The target was glyoxalase domain-containing protein 5 homolog from Dictyostelium discoideum.

Target sequence: MFIDRLDHLVLTVSDIEKTCNFYENILGMKVITFGKDNERKALTFGNQKINLHKKGAEFEPKALLPTAGSADLCFITITPLHEVITELFQKNITIEEGPCERTGALSKPILSVYIRDPDYNLIEISNYK

Starting minibinder sequence: NDELIAADLELAKNLKKYIAKFVRRLMAGKESDEMFDLLKLMIAGFKVQLVQAQQRIAERRRQNQ

Modelled complex:
């Protein structure tokens, strides 16, 4: 058996709508509704998605300890980092760390900045060099 | 208003610290040209945010009188 890729992950959040607004308006992700009676929300980007669970009302099966604010995520963008920085300042988003060089999943350098989402998850936004 | 003033005072404190940190990185002179330009962009952005926070604090203090 071998794993090809990560298809999706689940993010536990305190406020579904606040999270959707952040990821849509700041990161340019698309909000979708799915599931039985259109009760579930996800964030789509590229060929992946992040399914959202409301803290304390998670869908089963679930993580043992679903916890808001426990994630540390790195997103790759083709938007040049100088434009990313300019947009974040214009939208009054605090850049907590960076710009700095890190090593990405391809074992190649990435140039990164870091922000927080509504639950204070750590969000790294990066270009491959 | 007092909670909002306190939040902006904390933000202003942190922005001053970030500006000082990035100015020290620039003064060290060990960054690539691309990184150097990004650091200048960061410093300029933090300075704008600092002025805006200070203006909000002053306006709210006037409203409290």
């Amino acid at each position: 058996m071998f794993i090809d890729r990560l298809d999706h992950l689940v993010l536990t959040v305190s406020d579904i709508e606040k999270t959707c607004n952040f990821y849509e308006n700041i990161l340019g992700m698309k909000v979708i509704t799915f599931g039985k009676d259109n009760e579930r929300k996800a964030l789509t980007f590229g060929n992946q998605k992040i399914n959202l669970h409301k803290k304390g009302a998670e869908f089963e099966p679930k993580a043992l300890l679903p916890t808001a604010g426990s994630a540390d995520l790195c997103f790759i963008t083709i938007t040049p980092l100088h434009e990313v920085i300019t947009e974040l300042f214009q939208k009054n988003i605090t850049i907590e760390e960076g710009p700095c060089e890190r090593t990405g999943a391809l074992s190649k350098p990435i140039l990164s900045v870091y922000i927080r989402d509504p639950d204070y998850n750590l969000i790294e936004i990066s270009n491959y060099k | 208003n007092d909670e909002l003033i306190a939040a902006d005072l904390e933000l202003a404190k942190n922005l001053k610290k970030y500006i000082a940190k990035f100015v020290r990185r620039l003064m060290a002179g060990k960054e690539s040209d691309e990184m150097f330009d990004l650091l200048k962009l960061m410093i300029a952005g933090f300075k704008v945010q600092l002025v805006q926070a200070q203006q909000r604090i002053a306006e709210r203090r006037r409203q409290n009188q």

All structures and outcomes described here were computational predictions rather than measurements.

The first step gave the binder threonine in place of Tyr18, leucine in place of Met35, phenylalanine in place of Leu41 and methionine in place of Gly45. Tyr18 had lacked a steady contact, Met35 had touched target Pro99 and Cys100, Leu41 had met target His82 and Ile85, and Gly45 had grazed target Phe89. Predicted affinity was on par with the starting design, which remained the reference, the best design so far. Positions 35 and 41 kept their partners. Binder Met45 reached target Phe89 as binder Met42 lost it, perhaps an even exchange.

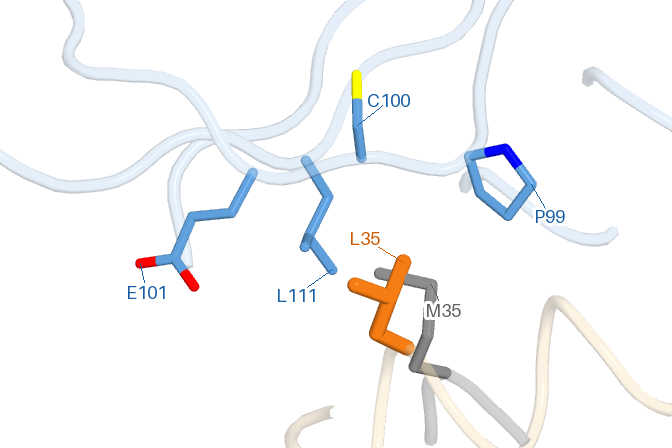
Leucine (orange) in place of binder Met35 (gray), with target Pro99, Cys100, Glu101 and Leu111 (blue). Dashes in these pictures mark polar contacts in a single prediction; the text counts only contacts that most of the models share.

The second step put glutamate in place of Tyr18, which had no steady partner, and lysine in place of Met42, which lay against target Ile85, Phe89, Ile95 and Pro99. The predicted effect on binding was a large reduction, and both were discarded. No bound arrangement could be modelled with confidence. A charge in this hydrophobic patch was a likely cause, although the glutamate may have contributed.

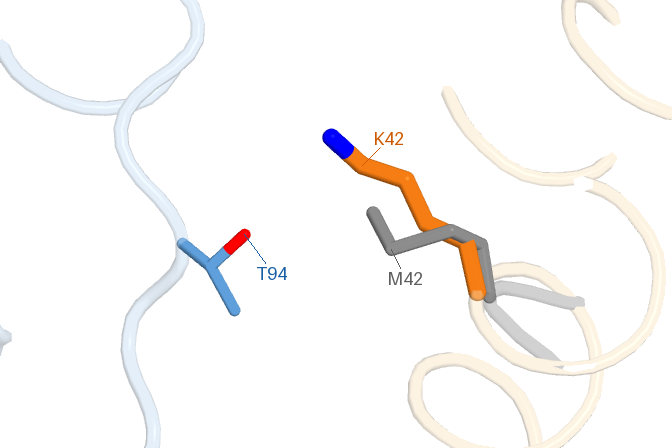
Lysine in place of Met42, with target Thr94 and the old binder superposed on the new pose.

The third step put phenylalanine in place of Leu15, which lacked steady contacts, and tyrosine in place of Phe46, which touched target Phe89. The binder's predicted hold was stronger, and this variant became the reference. Tyr46 kept that contact and hydrogen-bonded to the backbone of target Ile95, presumably through its added hydroxyl. Phe15 found no steady partner, but the two effects were not separated.

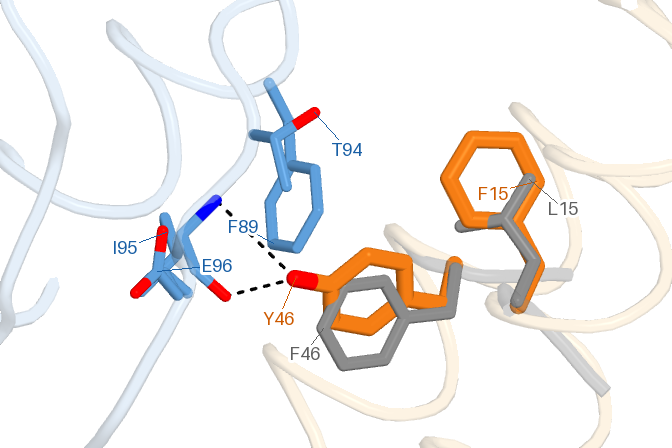
Tyrosine in place of Phe46 and phenylalanine in place of Leu15, with target Phe89 and Ile95.

Next came arginine in place of Tyr18, which now grazed target Glu96, and glutamine in place of Tyr46, the partner of target Phe89 and Ile95. Computed affinity improved, and both were carried forward. Arg18 lay against target Glu96, possibly aided by their opposite charges. Gln46 preserved the tyrosine's contacts, and binder Gln49 gained a hydrogen bond to the backbone of target Ile93.

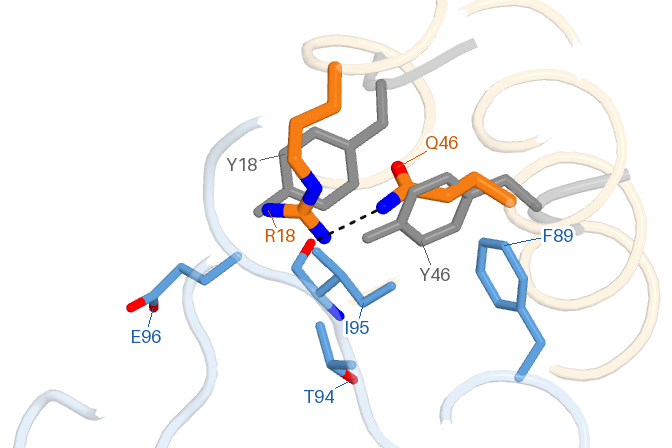
Glutamine in place of Tyr46 and arginine in place of Tyr18, with target Phe89, Ile95 and Glu96.

The fifth step put tryptophan in place of both Gln46 and Gln49, each of which touched target Phe89 and bonded to the target backbone. The predicted effect was neutral, so the reference stood. Both rings met target Phe89 and Thr94, but both hydrogen bonds disappeared, while binder Arg18 picked up one to target Ile95. These gains and losses may have cancelled.

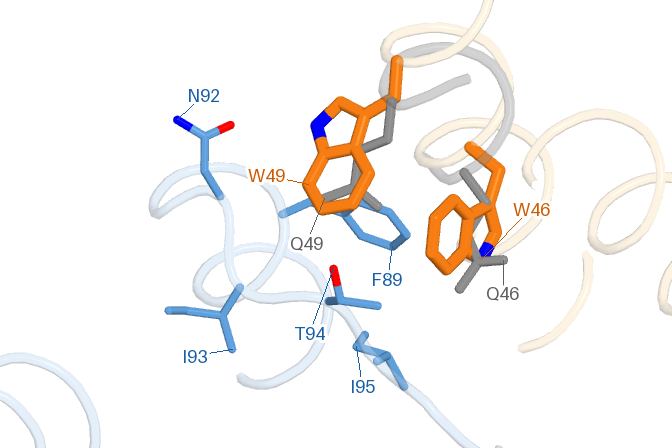
Tryptophan in place of Gln46 and Gln49, with target Phe89 and Asn92 through Ile95.

The sixth step put glutamine in place of Glu34, which touched target Leu111 and formed a salt bridge with target Lys129, and tyrosine in place of Gln52, which grazed target Asn92. The modelled hold was essentially unchanged, and neither was kept. Gln34 retained both partners, with a hydrogen bond apparently standing in for the salt bridge, while Tyr52 stayed peripheral.

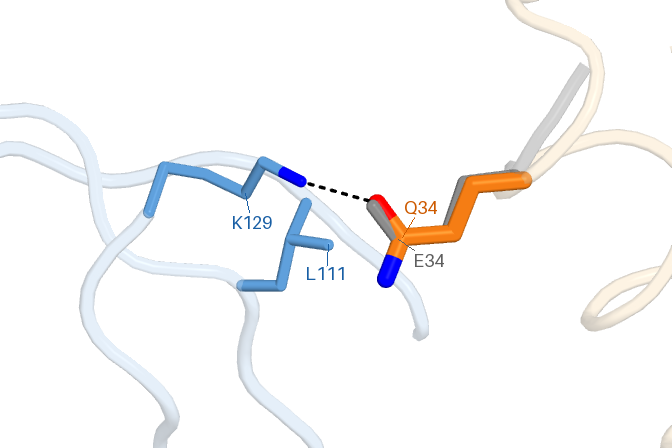
Glutamine in place of Glu34, with target Leu111 and Lys129.

The seventh step put phenylalanine in place of Arg18 and Leu39, which touched target Glu96 and Pro99 respectively, and tyrosine in place of Gln46, which engaged target Phe89 and Ile95. Predicted affinity declined, and the reference was retained. Phe18 met target Thr94, and the other two kept their partners. The cost may have arisen elsewhere, as binder Arg25 lost its hydrogen bond to target Pro99 and binder Glu34 its salt bridge.

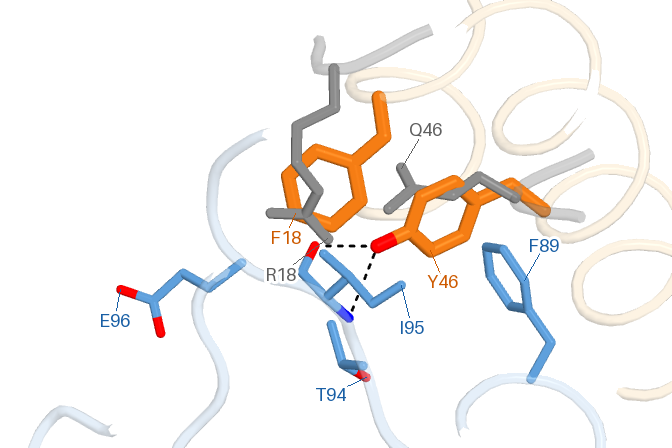
Tyrosine in place of Gln46 and phenylalanine in place of Arg18, with target Phe89 and Thr94 through Glu96.

Isoleucine in place of Met35, which spanned target Pro99, Cys100 and Leu111, was then paired with valine in place of Leu39, which touched target Pro99. The computed effect was reduced binding, and the pair was dropped. Val39 kept its partner, but Ile35 reached only target Leu111, and binder Glu34 lost its salt bridge. Shorter, beta-branched side chains may have suited this helical face poorly.

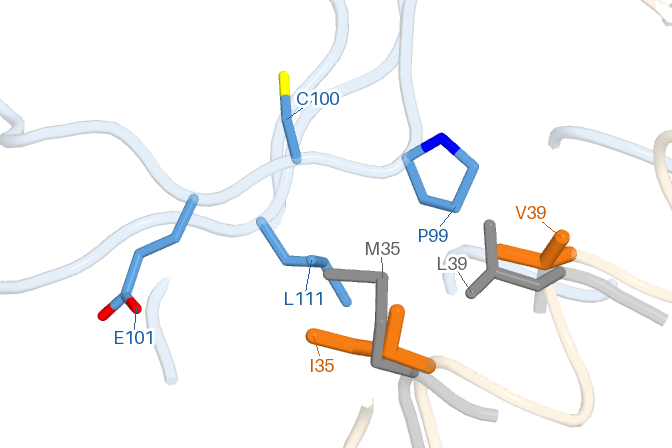
Isoleucine in place of Met35 and valine in place of Leu39, with target Pro99, Cys100 and Leu111.

The ninth step put tyrosine in place of Arg18, beside target Glu96, and asparagine in place of Gln46, beside target Phe89 and Ile95. The predicted hold was weaker, leaving the reference unchanged. Tyr18 only skimmed the target. Asn46 lacked the backbone hydrogen bond, plausibly because it was one methylene too short.

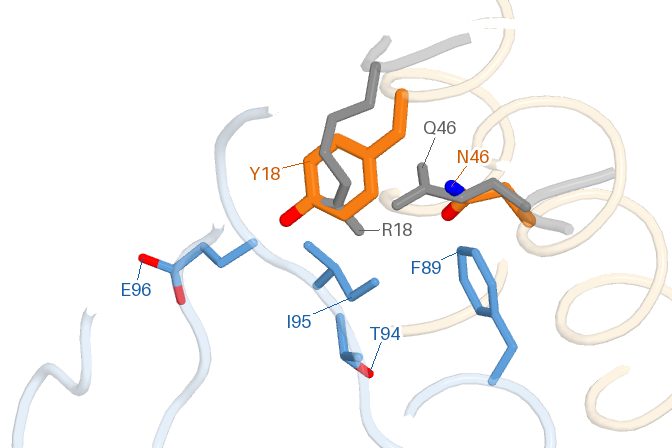
Tyrosine in place of Arg18 and asparagine in place of Gln46, with target Phe89, Ile95 and Glu96.

The tenth step put arginine in place of Ala7 and Glu10, neither in steady contact, leucine in place of Phe22, which touched target Gly98, and tyrosine in place of Gln46, at target Phe89 and Ile95. Computed affinity improved, giving a new reference. Leu22 met target Pro99, and Tyr46 added packing against target Ile95 to the backbone bond. The arginines found no steady partners, so a closer nonpolar fit was a plausible explanation, though no substitution was isolated.

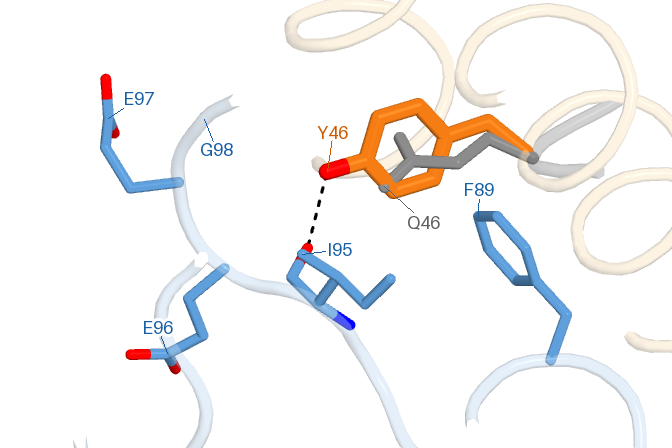
Tyrosine in place of Gln46, with target Phe89 and Ile95 through Gly98.

The eleventh step combined threonine in place of Leu11, phenylalanine in place of Arg18, tyrosine in place of Met35 and isoleucine in place of Gln49. The first two had made at most glancing contacts, Met35 had touched target Pro99 and Cys100, and Gln49 had met target Phe89. The predicted effect was a large reduction in binding, and none was kept. Yet Tyr35 packed more widely and hydrogen-bonded to the backbone of target Cys100 and Glu101. Although binder Tyr46 lost its packing against target Ile95, the contacts did not explain so large a decline.

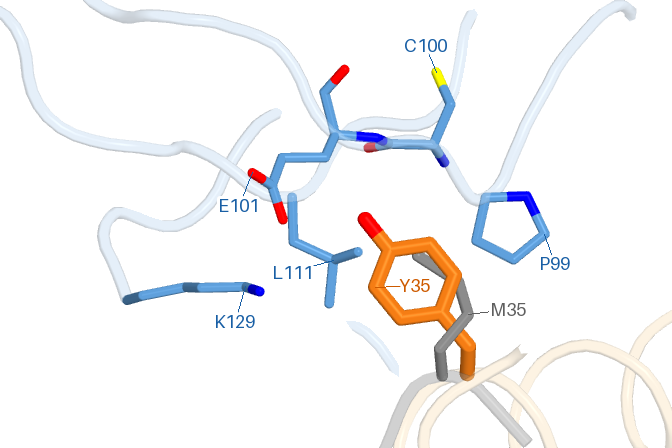
Tyrosine in place of Met35, with target Pro99, Cys100, Glu101 and Leu111.

The twelfth step put phenylalanine in place of Arg18, which skimmed target Thr94 through Glu96, lysine in place of Met27, which lacked steady contacts, and phenylalanine in place of Leu39, at target Pro99. The modelled hold was stronger, and the variant became the reference. Phe18 met target Glu97, Phe39 kept its partner, and Lys27 found none. Binder Arg7 and Leu11 reached target Tyr120 and Glu96 respectively, while binder Lys21 and Arg25 lost their polar contacts, suggesting that the first helix had shifted. Both phenylalanines had featured in the seventh step's decline, so their value probably depended on context.

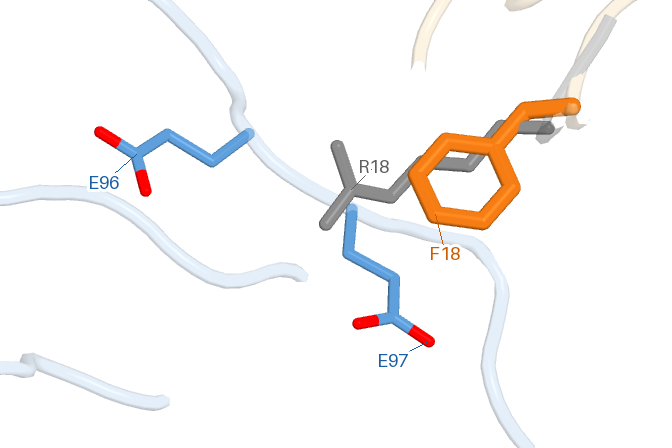
Phenylalanine in place of Arg18, with target Glu96 and Glu97 and the old binder superposed on the new pose.

Next came asparagine in place of Phe15, which now touched target Glu96, and lysine in place of Tyr46, now bonded to the backbone of target Gly98. Predicted affinity declined, and the reference stood. Lys46 engaged target Phe89 and Ile95, but Asn15 had no steady contact, and binder Arg7, Leu11 and Leu22 lost theirs. Poorer packing along the first helix was a likely reason.

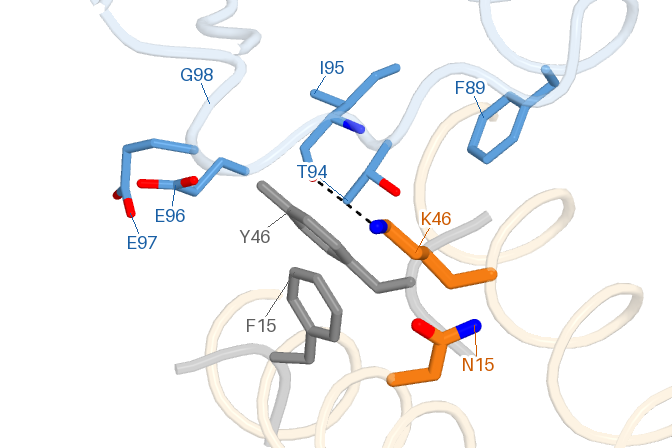
Lysine in place of Tyr46 and asparagine in place of Phe15, with target Phe89 and Thr94 through Gly98.

The fourteenth step combined glutamate in place of Arg10, arginine in place of Phe18, asparagine in place of Leu22 and methionine in place of Lys27. Arg10 had grazed target Tyr120, Phe18 and Leu22 had touched target Glu97 and Pro99 respectively, and Lys27 had lacked a partner. The computed effect was reduced binding, and all were discarded. Arg18 bonded to the backbone of target Glu96, but Asn22 scarcely reached the target, and binder Arg7 and Leu11 disengaged. Added polar contacts apparently did not repay the lost packing.

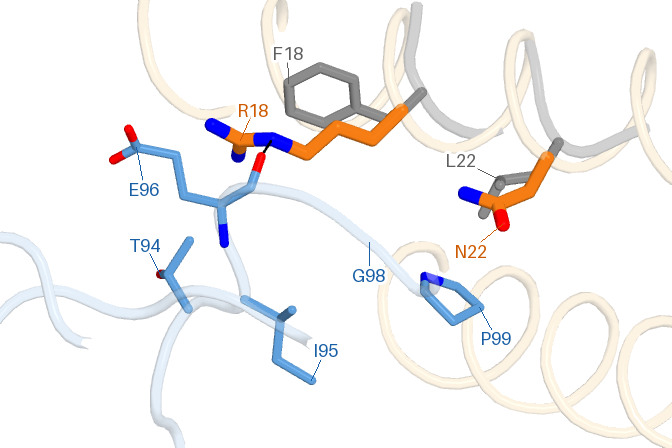
Arginine in place of Phe18 and asparagine in place of Leu22, with target Glu96, Gly98 and Pro99 and the old binder superposed on the new pose.

The fifteenth step put tyrosine in place of Phe18, at target Glu97, and lysine in place of Tyr46, at target Gly98. The predicted hold was far weaker, and neither was kept. Tyr18 took over the backbone bond to target Gly98, and Lys46 engaged target Phe89 and Ile95. Binder Arg7, Leu11 and Leu22 lost their contacts, as in the other Lys46 variant, which implicated the lysine without isolating it.

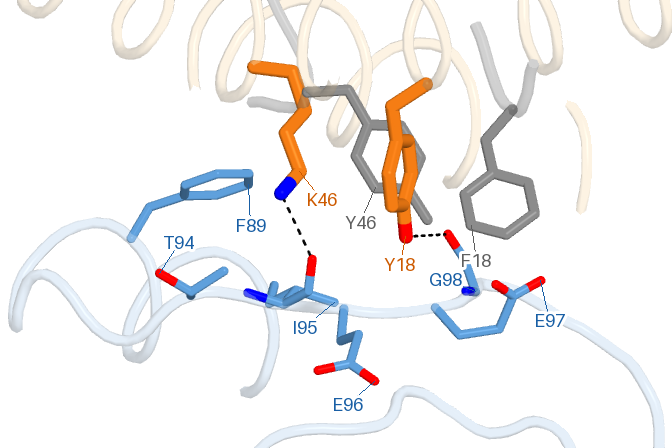
Lysine in place of Tyr46 and tyrosine in place of Phe18, with target Phe89 and Thr94 through Gly98.

The best design came from the twelfth step. Its interface was confidently modelled, and its predicted binding was far better than that of the starting design.

Final sequence: NDELIARDLRLAKNFKKFIAKLVRRLKAGKESDEMFDLFKLMIAGYKVQLVQAQQRIAERRRQNQ

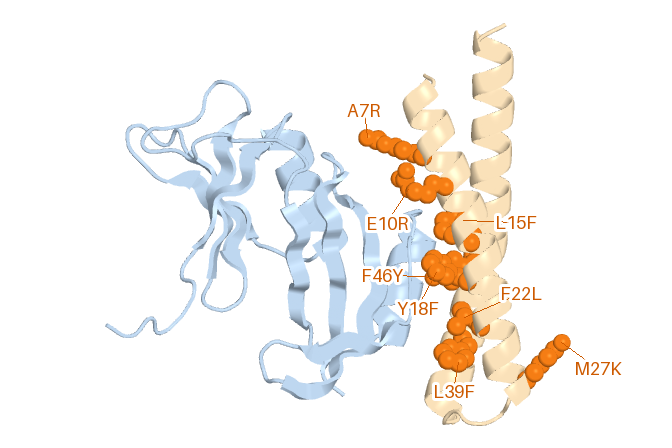
The final complex, with the target pale blue, the binder pale orange and side chains differing from the start as orange spheres.

Overall, the predictions favored a nonpolar binder core, with Met42 against target Ile85, Phe89, Ile95 and Pro99, Leu38 and Leu41 at target His82, Leu22 and Phe39 at target Pro99, and a flexible Met35 at target Leu111. Beside it, they favored long, neutral side chains able to hydrogen-bond to the target backbone, as binder Tyr46 and Gln49 did. On the binder's first helix, packing by Arg7, Leu11, Phe15 and Phe18 against target Tyr120, Glu96 and Glu97 appeared to outweigh a salt bridge from binder Lys21. They disfavored binders with lysine at 42 or 46, asparagine at 15, 22 or 46, isoleucine or tyrosine at 35, or valine at 39, although each was tried only alongside other substitutions.